Designing a minibinder against cereblon

The target is protein cereblon isoform X2, from Mollusca.

Target sequence: MDEGVIKEYACVIASHLICRQCGHEVAHTDDLVHIPSSLALRQRNDTIQSKDKTIVQLFQNPEGKYFEVITFSKAEVLKADKPHKEDTWFPGFSWSIIICPTCGVHMGWFFESFDSDYHTGEKKSFYGLILSHLVHQEYADSLIIAPKSYVS

Starting binder: GFTEEEKRIMEEIASNLVEAGENYELSPETLASLFLKVAVRRIGKLYGFSEEEIEKMLEMLRKNEGPLKEKALELIRKKQKEWREKNGQ

This is the structural model for those sequences.
Amino acid sequence: MDEGVIKEYACVIASHLICRQCGHEVAHTDDLVHIPSSLALRQRNDTIQSKDKTIVQLFQNPEGKYFEVITFSKAEVLKADKPHKEDTWFPGFSWSIIICPTCGVHMGWFFESFDSDYHTGEKKSFYGLILSHLVHQEYADSLIIAPKSYVS
Amino acid sequence: GFTEEEKRIMEEIASNLVEAGENYELSPETLASLFLKVAVRRIGKLYGFSEEEIEKMLEMLRKNEGPLKEKALELIRKKQKEWREKNGQ
Repeated sequence: MDEGVIKEYACVIASHLICRQCGHEVAHTDDLVHIPSSLALRQRNDTIQSKDKTIVQLFQNPEGKYFEVITFSKAEVLKADKPHKEDTWFPGFSWSIIICPTCGVHMGWFFESFDSDYHTGEKKSFYGLILSHLVHQEYADSLIIAPKSYVS
Repeated sequence: GFTEEEKRIMEEIASNLVEAGENYELSPETLASLFLKVAVRRIGKLYGFSEEEIEKMLEMLRKNEGPLKEKALELIRKKQKEWREKNGQ
């Protein structure tokens, strides 16, 4: 059997990140975006489903809690409140907390720019998701079924 | 009344929301409104309703949430007290 064909078939990657608590599909790796912030305490590269050099940014909130954040252009979440400008981690963007719409756990923040684009009227936006609250779906599947799964 | 499974789900949702909101000073009123949205979605999925049917139920909720919100507030305040006792030591 050709190993290249097996690898290609096994590399048809389920590209989903799911809520650690309830399994709700929160994000898709195709929607990862790189949005660096000078306010991040640290940045590191990580591999998320074969995507080397995914940037994980560490932030601390005013209460002293630490969050490792990855940024997405889309996410399946519920926004919890009106946007706030104070203590934003991304200058020029307001933030609203986001929760899992199926179980209510904190998933991160929705960031939206203050300014609208002159031509479209649209604001720039993205989602900052808390890495430790997500599970990569192929990793979860690998814990149930053998052996060609990614292991973190 | 609610089934035991529905009660367990509602308790879990309220606990999750209180934990999510505790560091951001979200009001109990905000948490109660979020609770109703999440609960309708979760219980709707439990009974096999489609996403379209759930969205219709959420729209009806927006128009008629008052009495349900009072009950949600009671649960949220209970869970806030429990969280603070557990984490305020």

All structures and binding effects here are model predictions, not experimental findings.

Candidate 1. Against the target, the p.Asn23Tyr variant is predicted to perform worse than the starting design, our first incumbent. Asn23, on binder helix 1, rests against target Glu63. With tyrosine, the binder cannot be placed reliably, so the idea that the ring is too bulky remains an inference.

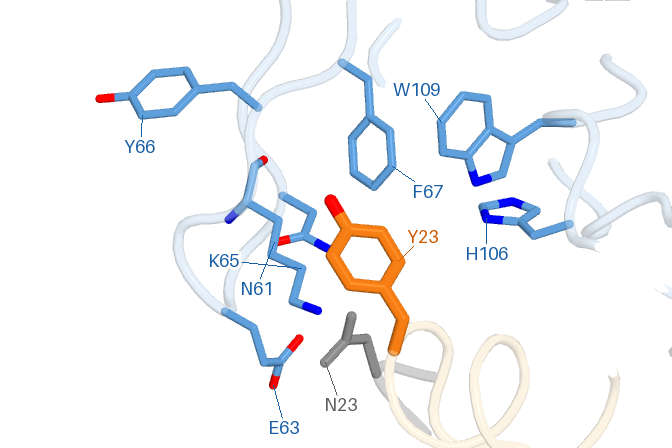
Binder swap p.Asn23Tyr is overlaid on the earlier pose near target Glu63 and Lys65, with the old side chain gray, the new one orange and target residues blue. Each close-up shows one of several predicted models, with close polar atoms joined by dashes; a bond that most other predictions lack is treated as absent in the text.

Candidate 2. Introduced into the incumbent, p.Leu34Phe/p.Val38Arg produces a predicted loss in binding. On helix 2, Leu34 touches target Leu78, Ala80 and Ile99, while Val38 lies against target Pro101, Thr102 and Cys103. No dependable complex emerges. Added bulk or a poorly solvated charge could be responsible, and the two swaps cannot be separated.

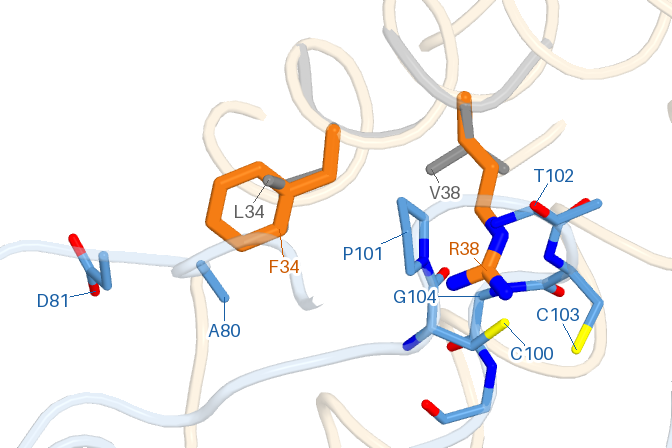
Swaps p.Leu34Phe/p.Val38Arg are overlaid on the earlier pose near target Ala80, Pro101 and Cys103.

Candidate 3. After p.Ile13Phe, the binder is expected to bind more loosely. Ile13, on helix 1, only grazes target Cys103, and the larger ring leaves the binding arrangement uncertain. A light contact need not mean spare room.

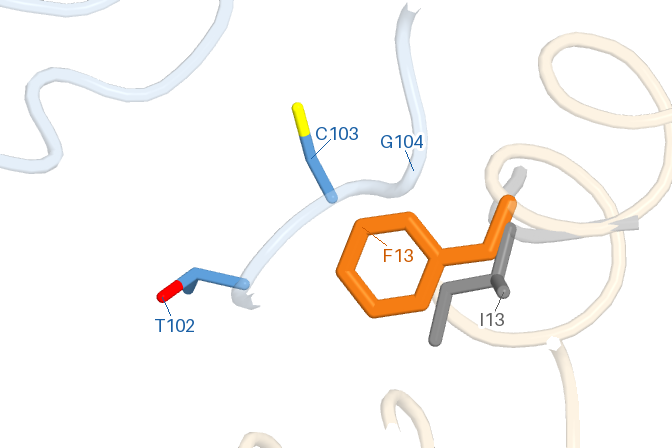
Swap p.Ile13Phe is overlaid on the earlier pose near target Thr102, Cys103 and Gly104.

Candidate 4. The p.Ala20Tyr variant is predicted to perform worse than the incumbent. Ala20, on helix 1, sets its methyl group against target His106. The variant has no trustworthy placement, perhaps because a long, rigid ring cannot fit there.

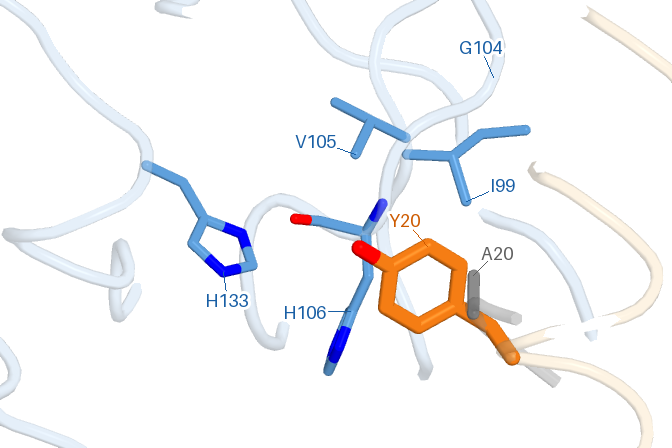
Swap p.Ala20Tyr is shown with target Ile99, Gly104 and His106.

Candidate 5. In the incumbent, p.Leu26Lys/p.Arg42Lys brings a computed loss in binding. Leu26, in the loop between helices 1 and 2, contacts target Asp81 and Ile97; Arg42, on helix 2, leans on target Thr102. Although a lysine might pair with Asp81, no clear complex forms in the model. Either swap could account for the loss.

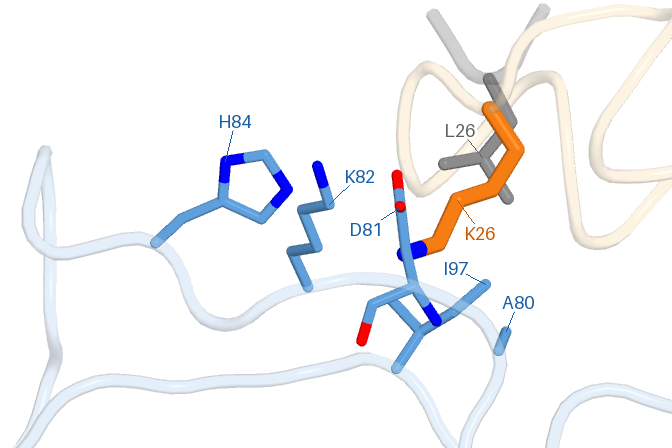
Swap p.Leu26Lys is overlaid on the earlier pose near target Asp81 and Ile97.

Candidate 6. After p.Leu34Tyr, predicted binding is looser. The leucine's contacts with target Leu78, Ala80 and Ile99 give way to an unresolved interface. Both candidates with an aromatic residue here lose ground, suggesting that this nonpolar patch suits a smaller aliphatic side chain.

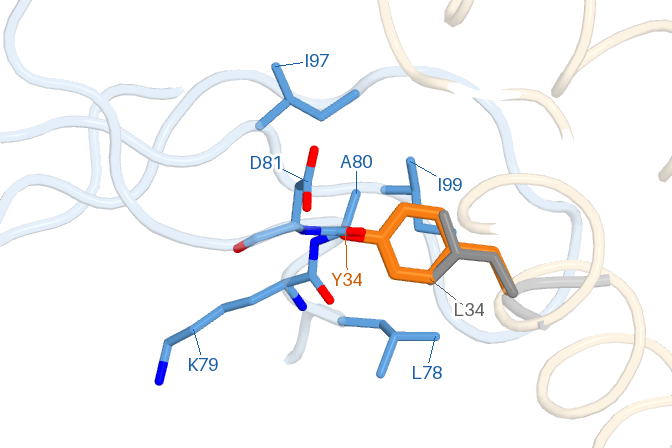
Swap p.Leu34Tyr is overlaid on the earlier pose near target Leu78, Ala80 and Ile99.

Candidate 7. Against the target, p.Val38Ile is modelled to perform worse than the incumbent. Isoleucine keeps valine's branched, hydrophobic character and adds just one carbon, yet the binder's position becomes uncertain. The fit against target Pro101, Thr102 and Cys103 may already be snug.

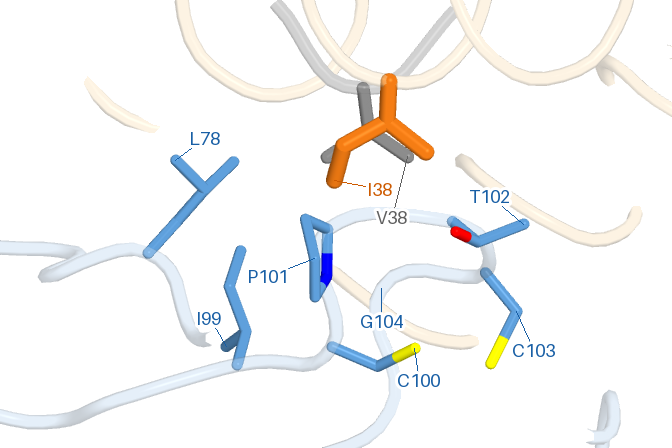
Swap p.Val38Ile is shown with target Pro101, Thr102 and Cys103.

Candidate 8. Introduced into the incumbent, p.Ala20Leu/p.Lys45Arg produces a predicted gain in binding. Leu20 keeps alanine's contact with target His106 and also reaches target Ile97 and Ile99, while binder Leu34 loses touch with Ile99. Leucine plausibly fills hydrophobic space that tyrosine's shape does not suit. On helix 2, Arg45 retains lysine's hydrogen bond to target Thr102 and adds one to target His24, as its broad guanidinium group allows. Either swap may supply the gain, and both pass into the new incumbent.

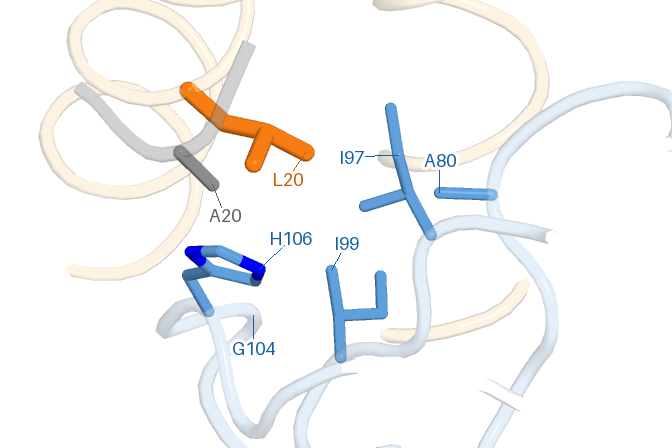
Swap p.Ala20Leu is shown with target Ile97, Ile99 and His106.

Candidate 9. After p.Ile13Thr, the binder is expected to bind much more loosely. In the incumbent, Ile13 now sits against target Cys103; with the smaller, polar threonine, no reliable arrangement is found. Together with the phenylalanine result, this suggests that both size and hydrophobicity matter.

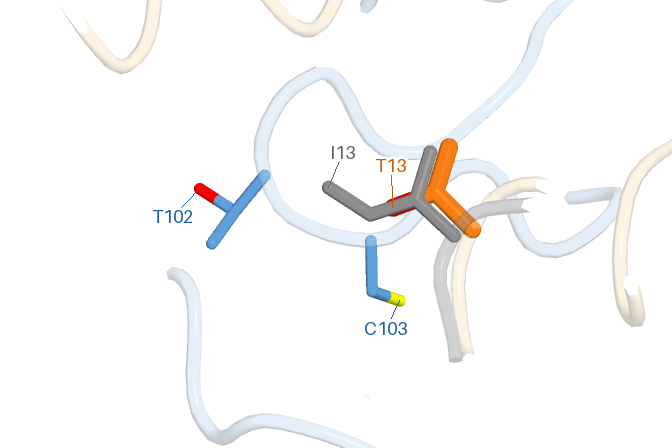
Swap p.Ile13Thr is shown with target Thr102 and Cys103.

Candidate 10. The p.Leu26Glu variant is predicted to perform far worse than the incumbent. It puts a negative charge where leucine meets target Asp81 and Ile97, and the complex is left undefined. Repulsion from Asp81 is plausible, but lost hydrophobic contact with Ile97 would also fit the earlier lysine variant.

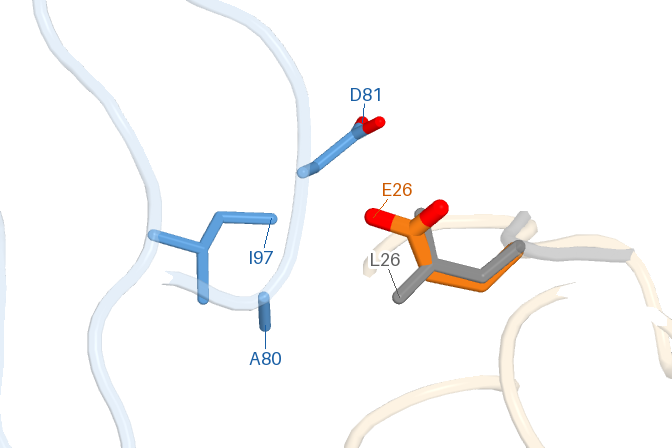
Swap p.Leu26Glu is overlaid on the earlier pose near target Ala80, Asp81 and Ile97.

Candidate 11. Added to the incumbent, p.Glu12Val/p.Tyr24Arg produces a modelled loss in binding. Both positions lie on helix 1. Glu12 hydrogen-bonds to target Gln21, whereas valine, lacking a polar group, only brushes Gln21 and target Cys103. Tyr24 nestles against target Trp95, Ile97 and His106 and hydrogen-bonds to target Trp109; arginine keeps only the Ile97 contact. Both losses may contribute.

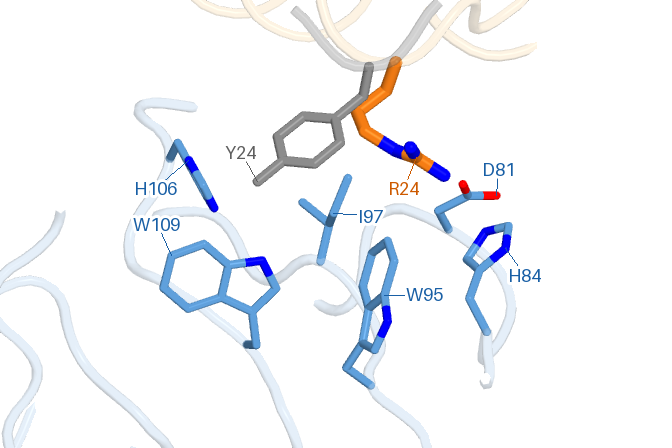
Swap p.Tyr24Arg is shown with target Trp95, Ile97, His106 and Trp109.

Candidate 12. After p.Tyr24Arg alone, predicted binding is far looser. This time the binder has no dependable placement. Replacing the tyrosine is thus damaging by itself, probably because a flexible, charged chain fits this aromatic surface poorly. The contacts do not explain why the double swap fares less badly.

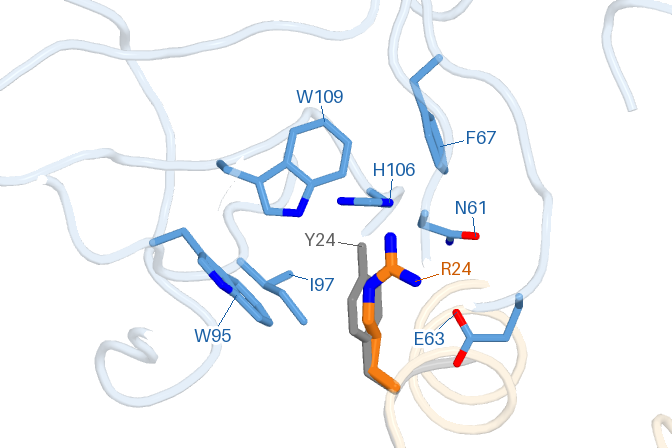
Swap p.Tyr24Arg is shown with target Phe67, Trp95, His106 and Trp109.

Candidate 13. Against the target, p.Val38Trp/p.Arg45Leu is computed to perform far worse than the incumbent. Tryptophan brings great bulk to valine's site beside target Pro101, Thr102 and Cys103, and leucine cannot make arginine's hydrogen bonds to target His24 and Thr102. The interface is unresolved, and neither swap can be singled out.

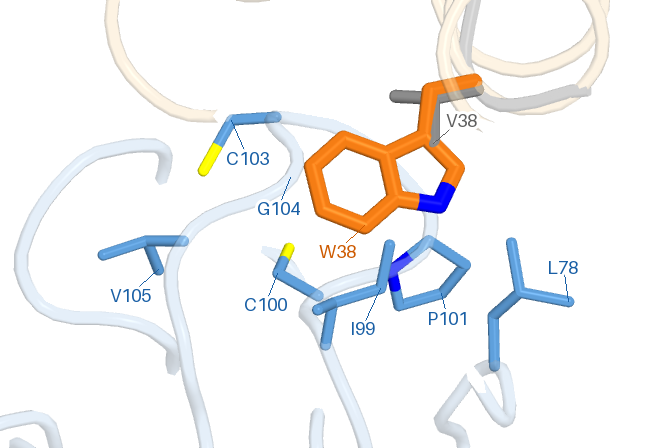
Swap p.Val38Trp is overlaid on the earlier pose near target Ile99, Pro101 and Cys103.

Candidate 14. Introduced into the incumbent, p.Glu65Tyr produces a predicted gain in binding. Binder position 65 lies on helix 3, and neither residue touches the target consistently, so contacts do not explain the gain. Tyr65 is carried into the new incumbent.

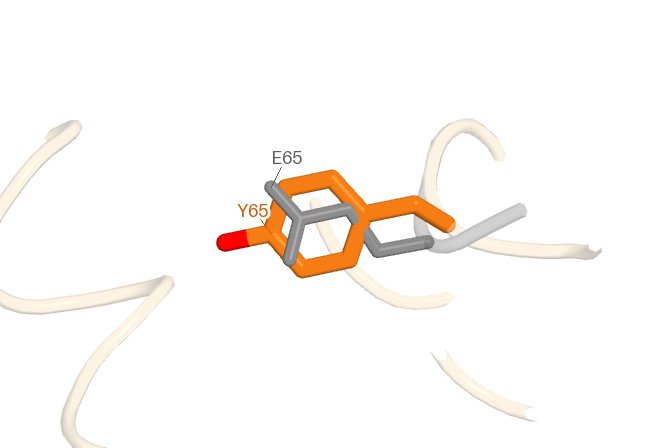
Swap p.Glu65Tyr is shown, with no target residue close enough to draw.

Candidate 15. After p.Tyr24Asn, the binder is expected to bind much more loosely, and its placement is again unclear. Asparagine can form hydrogen bonds, but is probably too short to reach target Trp109 or cover target Trp95, Ile97 and His106. As with arginine, polarity seems no substitute for the ring.

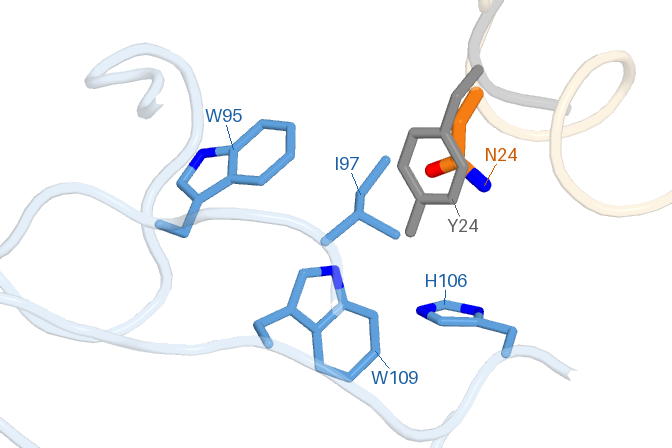
Swap p.Tyr24Asn is shown with target Trp95, Ile97, His106 and Trp109.

Candidate 16. The p.Thr30Arg variant is predicted to perform far better than the incumbent. Thr30, on helix 2, scarcely reaches target Ala80. Arginine hydrogen-bonds to the Ala80 backbone and forms a salt bridge with target Asp81. Its length and positive charge appear to turn a marginal contact into an anchor, and this variant becomes the incumbent.

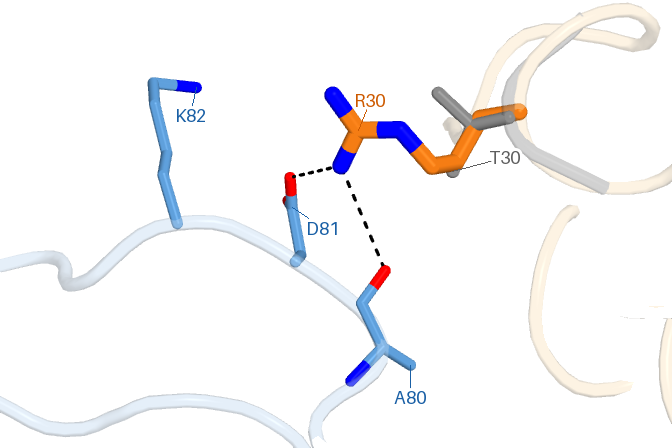
Swap p.Thr30Arg is shown with target Ala80, Asp81 and Lys82.

Candidate 17. In the incumbent, p.Leu17Tyr brings a large predicted loss in binding. Leu17, on helix 1, lies against target Gly104. Glycine has no side chain, so this is a close approach to the backbone. Tyrosine yields no credible complex, possibly because its ring disrupts that fit.

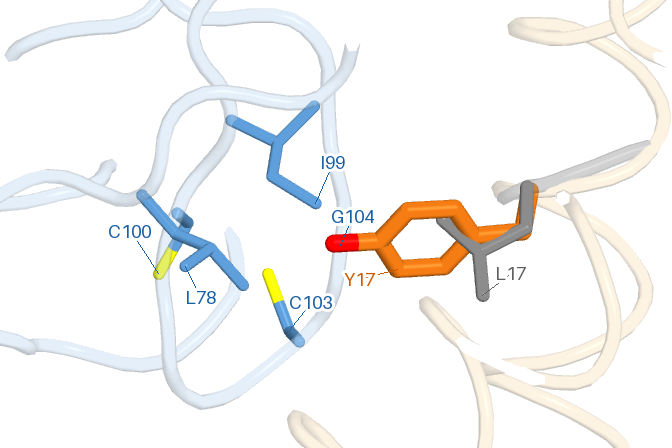
Swap p.Leu17Tyr is overlaid on the earlier pose near target Ile99, Cys103 and Gly104.

Candidate 18. After p.Leu17Gln, modelled binding is far looser. Glutamine is near leucine in size but polar, and the contact with target Gly104 gives way to an uncertain arrangement. Both replacements add a polar group and alter the shape, suggesting a need for a compact, nonpolar residue.

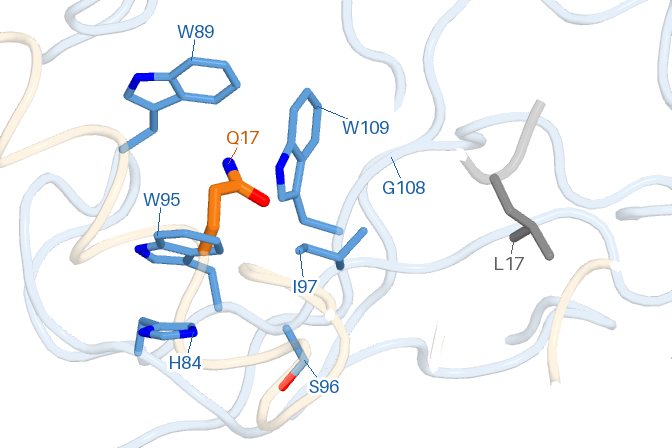
Swap p.Leu17Gln is overlaid on the earlier pose with target Trp95, Ile97 and Trp109.

The best design overall is candidate 16, carrying p.Ala20Leu/p.Thr30Arg/p.Lys45Arg/p.Glu65Tyr. It is predicted to bind far better than the starting design, and its interface is modelled with confidence.

Final binder: GFTEEEKRIMEEIASNLVELGENYELSPERLASLFLKVAVRRIGRLYGFSEEEIEKMLEMLRKNYGPLKEKALELIRKKQKEWREKNGQ

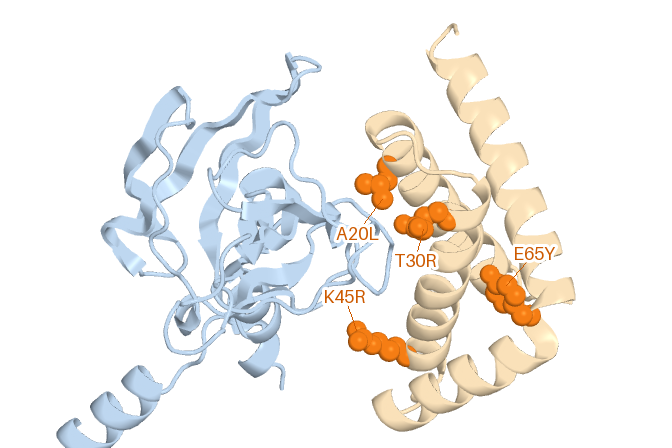
The whole final complex shows the target in pale blue, the binder in pale orange and the side chains that differ from the start as orange spheres.

For this target, the predictions favor a closely fitted hydrophobic center. Binder Ile13, Leu17 and Val38 cover the target loop from Pro101 to Gly104. Binder Leu20 meets target Ile97, Ile99 and His106, while binder Leu26 and Leu34 rest on target Ile97 and Ala80, respectively. Binder position 24 appears to need tyrosine, with its ring against target Trp95, Ile97 and His106 and a hydrogen bond to target Trp109.

Around this center, the predictions favor polar side chains that reach specific partners, most clearly binder Arg30 with target Ala80 and Asp81. Binder Arg45 bonds to target His24, though its benefit is not separated from that of Leu20. Binder Arg41 and Arg42 also lie against target Thr102. Binder Glu12 and Asn16 bond to target Gln21, and Asn16 to the Cys103 backbone as well, although none of these four is tested alone. Binder Tyr65 is favored for reasons the contacts do not reveal.

The predictions disfavor aromatic rings at binder positions 13, 17, 20, 23 and 34, even slight enlargement of Val38, polar replacements for Ile13, Leu17 or Tyr24, and a charge at position 26.